# Fitting a minibinder to Cas2

The site on Cas2, a CRISPR-associated endoribonuclease from Gammaproteobacteria, posed a mixed chemical problem: a binder had to cover hydrophobic side chains, accommodate neighboring charges and satisfy backbone hydrogen bonds along a strand edge.

Target sequence: MNNHTPLLLCYDIRDPKRLQRVHNCVKKVGLALQYSVFYLEMSNADVTQLLNKLSTIIDASRDDIRTYAISRFEDITLLGASLLADGIQMFTHGEPILKKSS

Starting minibinder, 76 residues: SRIIRLRFTARVGATLREAREAIERGIRRLPPDDAAIARRHAPGILIVLYLYLRQLAETEPLDRLFDFEVVMTLPN

Predicted starting complex, target first:
């Protein structure tokens, strides 16, 4: 049984250079929902390894990183600016893919 | 206007990694200038794709393949 836990990883990094390093690290394994908010789908061991790596980057007295367990990705509510820019449409078998809500 | 058509195939039960790779494989088949544009929009495309796949998984076999097309209409 895969022991993958759906998580949100959020961070607030006070230095631009450290912020970029954290972002570059997380974007390899996560889905960016916002610049500093990522969805992760990985094992607890892999999350621990990621957090250990990030801990070597941040300044613990100024920065924070938080994880929140969530039930499912599809339970996330996305309100506001469109996920796809104007002029971009997605289709499957000729049918448009529309947002679930609203 | 310029039209870019990004095409890829993804399994209903795809993991996030697999879904990302499906989009990236599609992007690599585009001409370089088109690929650069598509890459800027990849995060939004991935969110929409993954939401759709997770919804499909409620009613479709996980091993079923779906074909996707992203049409990007850009101003001149």
């Amino acid at each position: 049984m895969n022991n993958h836990t759906p998580l949100l990883l959020c961070y607030d990094i006070r230095d631009p250079k450290r912020l970029q390093r954290v972002h570059n690290c997380v974007k390899k394994v996560g889905l960016a929902l916002q610049y500093s908010v990522f969805y992760l789908e990985m094992s607890n061991a892999d999350v621990t390894q990621l957090l250990n790596k990030l801990s070597t980057i941040i300044d613990a007295s100024r920065d924070d990183i938080r994880t929140y367990a969530i039930s499912r990705f599809e339970d996330i509510t996305l309100l506001g600016a469109s996920l796809l820019a104007d002029g971009i449409q997605m289709f499957t078998h000729g049918e448009p893919i529309l947002k679930k809500s609203s | 206007s310029r039209i870019i058509r990004l095409r890829f195939t993804a399994r209903v039960g795809a993991t996030l990694r697999e879904a990302r790779e499906a989009i990236e494989r599609g992007i690599r088949r585009l001409p370089p200038d088109d690929a650069a544009i598509a890459r800027r929009h990849a995060p939004g495309i991935l969110i929409v794709l993954y939401l759709y796949l997770r919804q499909l998984a409620e009613t479709e076999p996980l091993d079923r393949l779906f074909d996707f097309e992203v049409v990007m209409t850009l101003p001149n």

All structures and binding outcomes here were predicted by computer, not measured.

Initially, the binder's first helix touched target Leu31 and Tyr39, its second helix covered a largely hydrophobic surface, and its second strand paired with target Gly87 through Phe91. Each candidate added script-chosen replacements to the best design so far. Because they came in groups, explanations of their effects are inferences.

## The second helix and its neighbors

The first candidate changed valine 48 to leucine, phenylalanine 68 to tyrosine and methionine 72 to isoleucine. Predicted affinity held about level, so the starting design stayed. Binder Leu48 additionally reached target Ile97, while the other conservative replacements kept their partners.

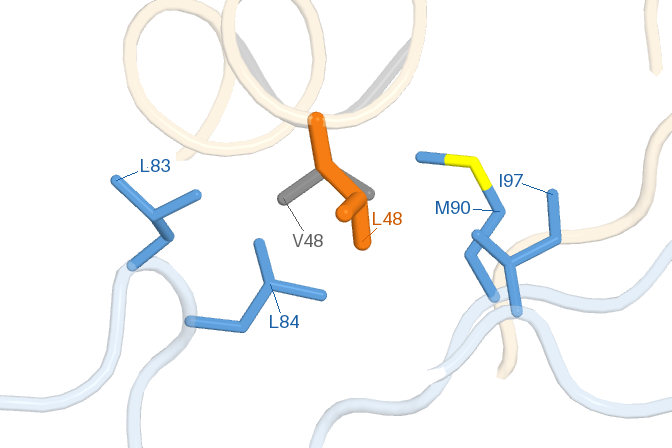
Valine 48 (gray) to leucine (orange), with target Leu83, Leu84, Met90 and Ile97 (blue). Each close-up shows one of several predicted models, with close polar atoms joined by dashes; the description keeps to bonds found in a majority of the models.

Changing arginine 20 to tyrosine, tyrosine 50 to arginine and arginine 54 to tyrosine ranked worse. Binder position 20 lost its hydrogen bond to target Gly30, and position 54 its salt bridges to target Glu41 and Glu74. A new bridge from binder Arg50 to target Glu41 apparently did not compensate.

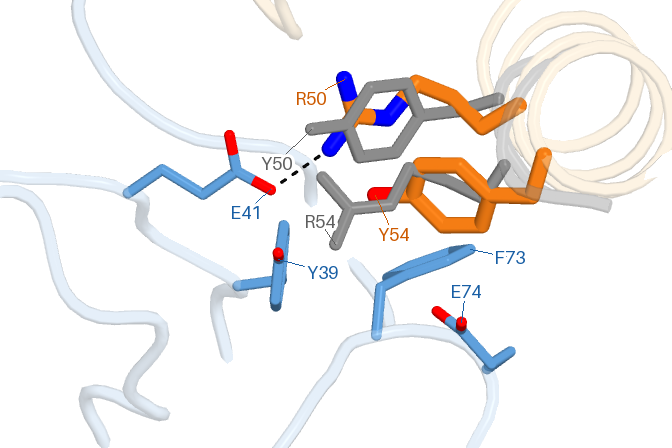
Arginine 54 to tyrosine and tyrosine 50 to arginine, near target Glu41 and Glu74.

With arginine 11 to proline, tyrosine 50 to arginine and aspartate 67 to asparagine, predicted affinity fell. The contacts did not explain why, since binder Arg50 made polar interactions with target Tyr39 and Glu41. Proline, lacking an amide hydrogen, may have disturbed the binder's first strand.

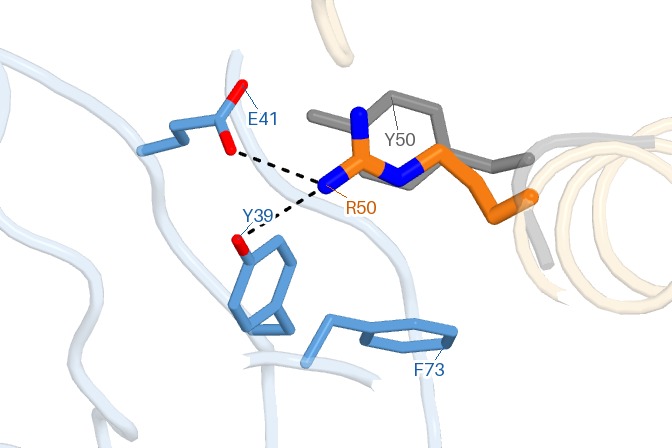
Tyrosine 50 to arginine, beside target Tyr39, Glu41 and Phe73.

A candidate combining leucine 16 to methionine, valine 48 to tyrosine, tyrosine 50 to threonine and glutamate 69 to tyrosine ranked far worse. Binder positions 16 and 50 lost their hydrogen bonds to target Glu41, and the short Thr50 no longer reached target Tyr39, probably loosening this edge.

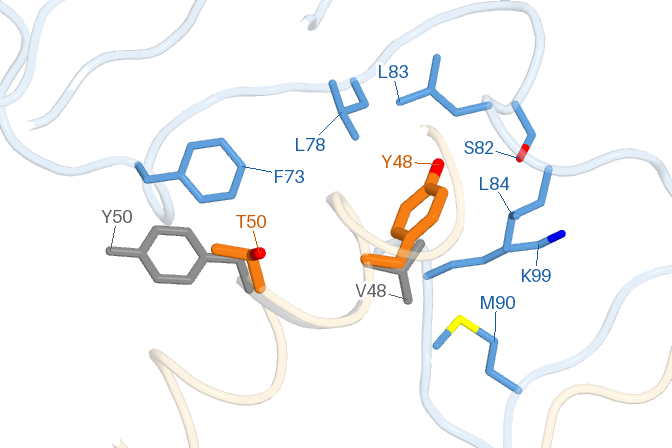
Valine 48 to tyrosine and tyrosine 50 to threonine, near target Phe73, Leu83 and Leu84.

## The paired strand and the helix alongside

Arginine 54 to histidine, phenylalanine 68 to valine and glutamate 69 to phenylalanine lowered predicted affinity. Binder His54 offered a hydrogen bond in place of salt bridges, and Val68 seemed too small to preserve the ring's packing against target Thr92 and Ile97.

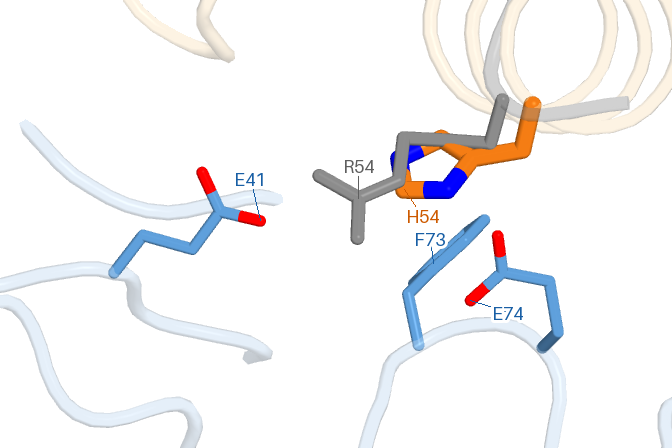
Arginine 54 to histidine, beside target Glu41, Phe73 and Glu74.

The ranking hardly moved with glutamate 58 to leucine, phenylalanine 66 to methionine and phenylalanine 68 to histidine, which were not kept. Binder His68 gained a hydrogen bond to target Thr92 while binder Asp67 lost its own, perhaps an even trade.

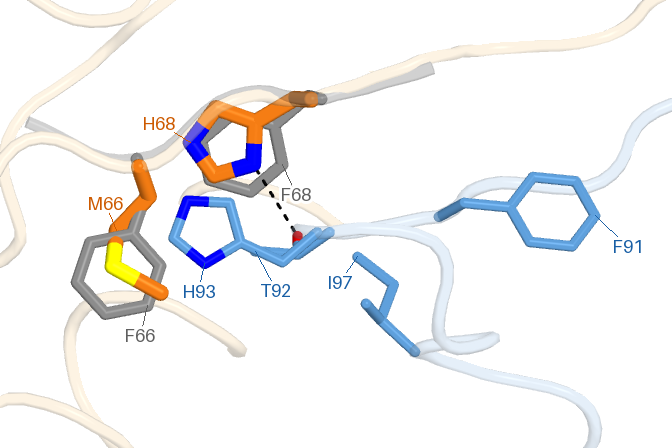
Phenylalanine 68 to histidine and phenylalanine 66 to methionine, near target Thr92 and His93.

Proline 43 to alanine, tyrosine 50 to arginine and phenylalanine 66 to aspartate ranked better and were carried forward. The binder shifted, releasing the contacts of its Leu16. Its Ala43 settled against target Lys28 and Val29, its Arg50 paired with target Glu41, and its Asp66 stayed against target His93. Arg50 had also appeared in two losing candidates, so removing a helix-straining proline was a plausible, though unisolated, explanation.

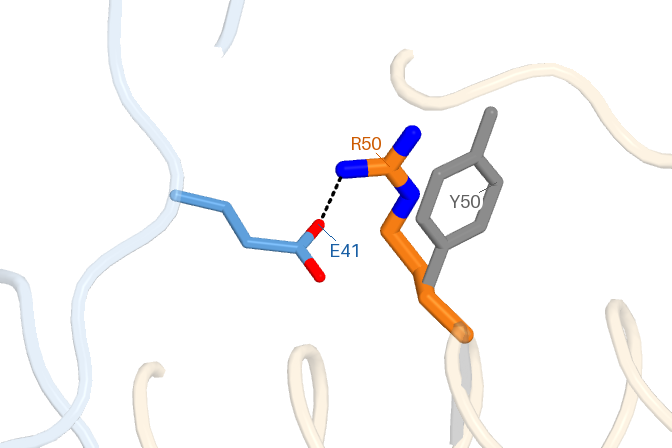
Tyrosine 50 to arginine beside target Glu41, with the old binder overlaid on the new pose.

## The hydrophobic face of the helix

Arginine 40 to glutamate, glycine 44 to alanine and valine 48 to leucine raised predicted affinity, giving the best design so far. Binder Ala44 rested on target Leu31, which glycine had only grazed, and alanine also favors helices. Binder Glu40 may have eased repulsion near target Lys27, while binder Leu48 kept valine's partners. The gain came despite losing the salt bridge from binder Arg50.

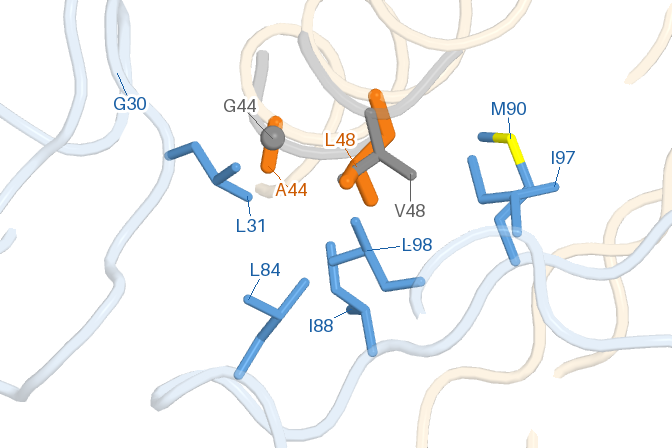
Valine 48 to leucine and glycine 44 to alanine, near target Leu31, Leu84 and Met90.

Next came isoleucine 45 to arginine, leucine 51 to glutamine and aspartate 66 to glutamate, a candidate expected to be a much weaker binder. It could not be placed reliably. Polar side chains probably suited the surface poorly where binder Ile45 had covered target Met90, and binder Leu51 target Tyr39 and Phe73.

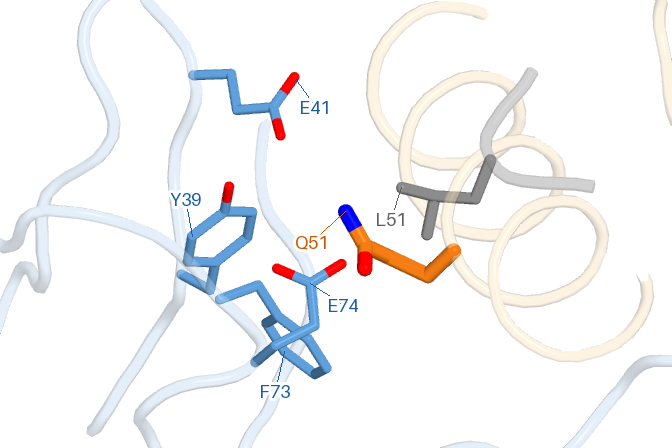
Leucine 51 to glutamine, with target Tyr39 and Phe73.

Histidine 41 to phenylalanine, alanine 43 to phenylalanine, alanine 44 to serine and arginine 54 to valine ranked far worse. The binder moved, its positions 44 and 48 left target Leu31, and valine could not sustain the salt bridge to target Glu41. Added bulk may have unseated the helix.

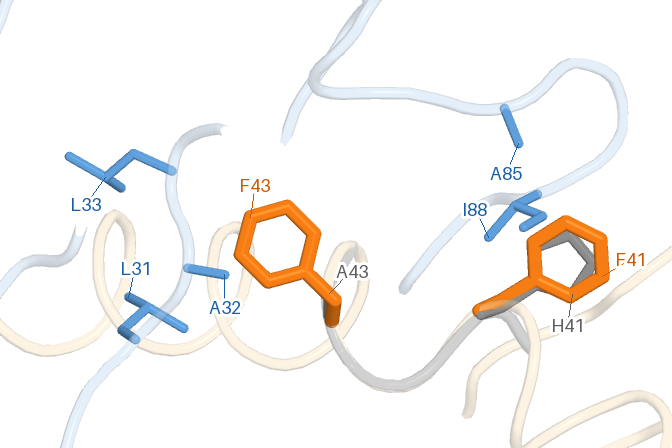
Alanine 43 to phenylalanine and histidine 41 to phenylalanine near target Leu31 and Ile88, with the old binder overlaid on the new pose.

After alanine 43 to leucine, tyrosine 52 to methionine and phenylalanine 68 to tryptophan, predicted affinity fell sharply. The enlarged side chains found no new partners, and binder Met52 missed target Thr92. The helix also lost packing against target Leu31 and Met90, suggesting crowding.

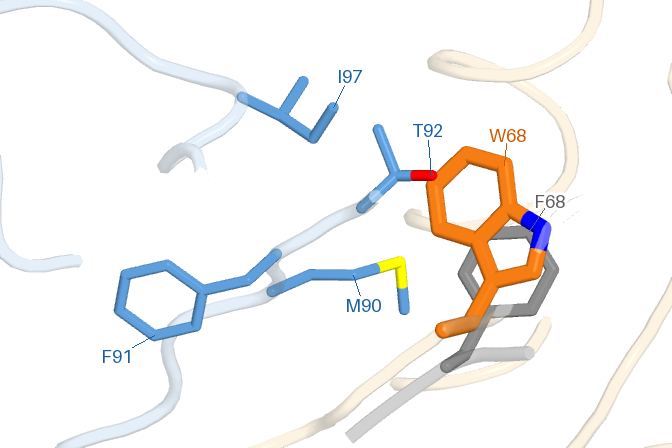
Phenylalanine 68 to tryptophan, beside target Met90 and Thr92.

## The polar rim

Leucine 49 to glutamine, arginine 54 to lysine, arginine 64 to lysine and leucine 74 to phenylalanine ranked worse. Despite keeping their charge, binder Lys54 lost the salt bridge to target Glu41, and binder Lys64 the hydrogen bond to target His93. Arginine's longer reach and broader hydrogen-bonding group may have mattered.

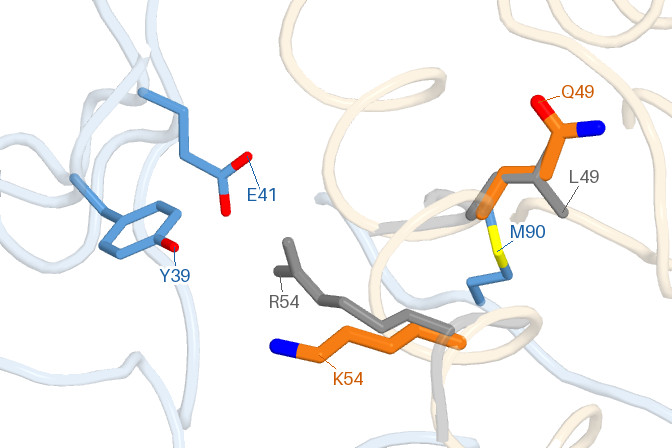
Leucine 49 to glutamine and arginine 54 to lysine, near target Glu41 and Met90.

## The surface around target Leu31

Alanine 44 to isoleucine, leucine 51 to tyrosine and valine 70 to alanine brought a large drop in predicted affinity. Binder Ile44 met other residues instead of target Leu31, perhaps being too bulky for alanine's place. Binder Tyr51 lost target Tyr39, and binder Ala70 only brushed target Met90.

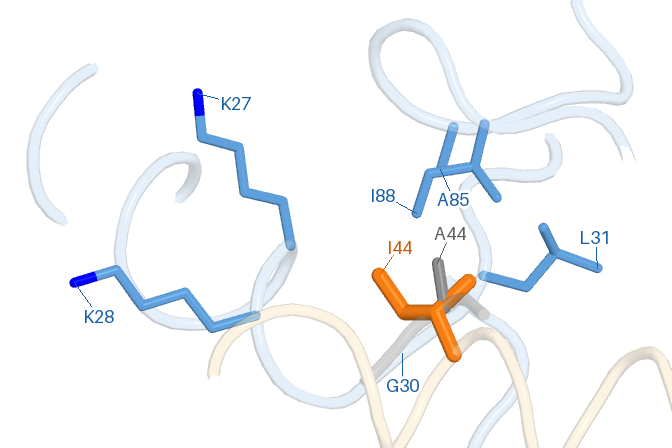
Alanine 44 to isoleucine, among target Lys28, Gly30, Leu31 and Ile88.

The candidate with isoleucine 47 to tryptophan, glutamate 69 to phenylalanine, methionine 72 to phenylalanine and leucine 74 to lysine ranked far worse. No dependable binding arrangement emerged. Binder Ile47 had fitted against target Gly30, Leu31 and Tyr39, where tryptophan may have lacked room.

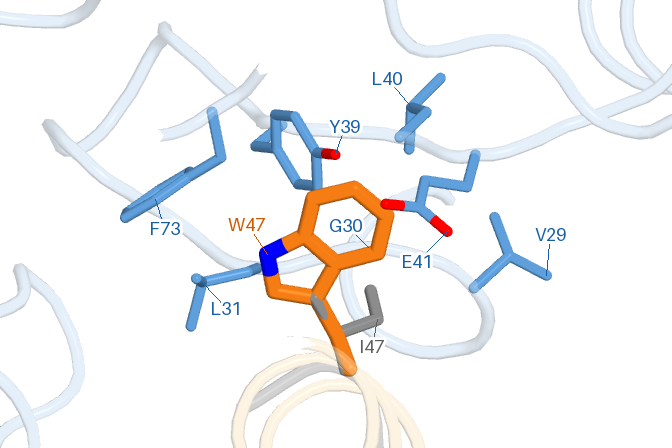
Isoleucine 47 to tryptophan, overlaid on the earlier pose near target Gly30, Leu31 and Tyr39.

With glutamate 40 to tryptophan, alanine 43 to glutamine, isoleucine 45 to phenylalanine and aspartate 66 to leucine, the design was expected to bind much more weakly. A shift restored binder Leu16's original contacts but pulled binder Ala44 off target Leu31, and binder Ile47 off target Gly30 and Tyr39, apparently a poor exchange.

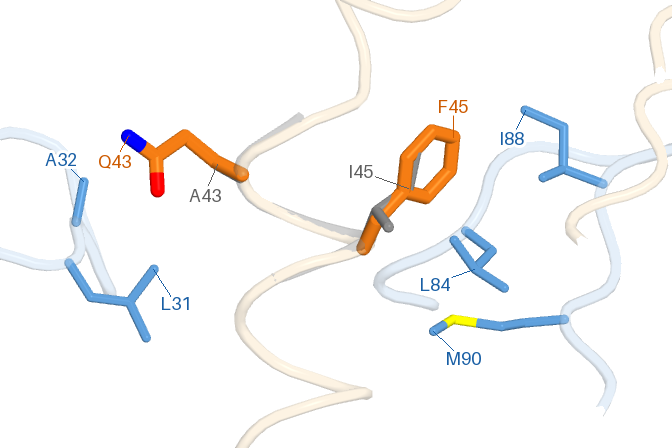
Alanine 43 to glutamine and isoleucine 45 to phenylalanine near target Leu31 and Ile88, with the old binder overlaid on the new pose.

Alanine 44 to arginine, isoleucine 45 to valine and isoleucine 47 to threonine lowered predicted affinity steeply. Binder Arg44 lay against target Gly30 rather than Leu31, while binder Thr47 brought a hydroxyl to target Leu31 and Tyr39. Both probably made this hydrophobic junction too polar.

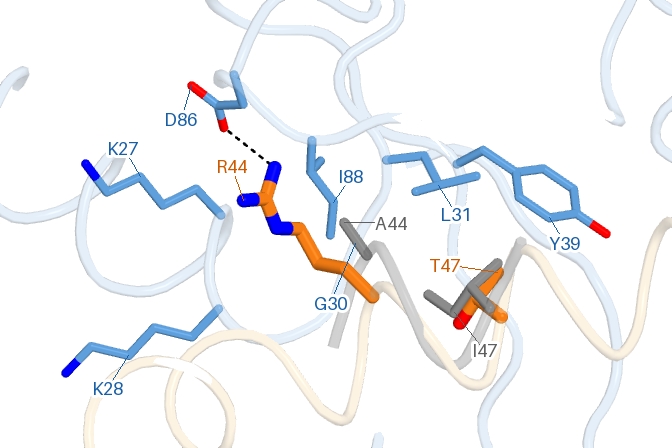
Alanine 44 to arginine and isoleucine 47 to threonine, near target Gly30, Leu31 and Tyr39.

## The loop and second strand

Glutamine 55 to arginine, leucine 62 to proline, phenylalanine 68 to tyrosine and methionine 72 to isoleucine ranked better and were kept. The contacts offered little explanation: binder Tyr68 retained target Met90 and Thr92, and the other replacements touched the target lightly at most. Proline may have stiffened the binder's loop.

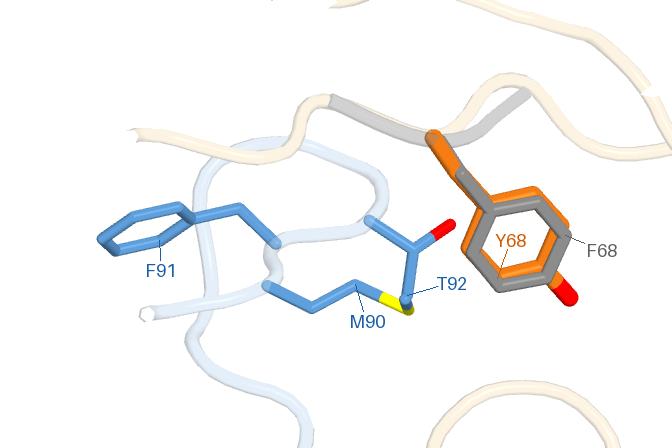
Phenylalanine 68 to tyrosine, beside target Met90, Phe91 and Thr92.

## The whole interface

That last candidate was the overall best, ranking far better than the start, with a confidently predicted interface.

Final sequence: SRIIRLRFTARVGATLREAREAIERGIRRLPPDDAAIAREHAAAILILLRLYLRRLAETEPPDRLDDYEVVITLPN

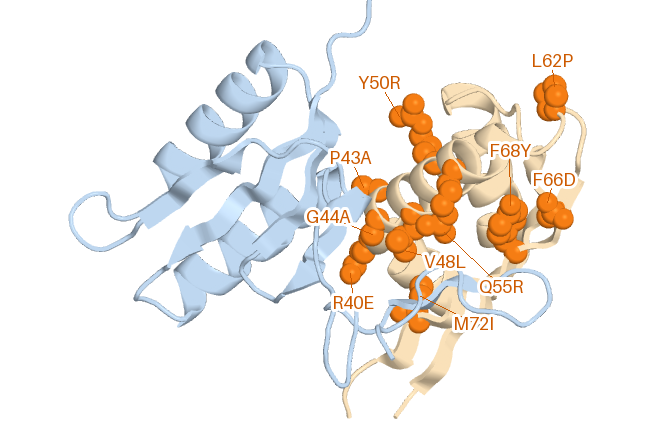
The final complex, with the target pale blue, the binder pale orange and replaced side chains as orange spheres.

The predictions favored a closely seated second helix. Small binder Ala43 and Ala44 met target Val29 and Leu31, while aliphatic binder residues 45, 47, 48, 49 and 51 covered target Leu31, Tyr39, Phe73, Leu84 and Met90. The backbone of binder residues 69, 71 and 73 paired with the target strand, supported by binder Val70 and aromatic rings at 52 and 68.

At the rim, the favored design matched binder Glu40 with target Lys27, binder Arg54 with target Glu41, and binder Asp66 with target His93. Although no replacement was tested alone, the predictions argued against bulk at binder positions 43 and 44, polar or aromatic side chains at 45, 47 and 51, and giving up arginine at 54.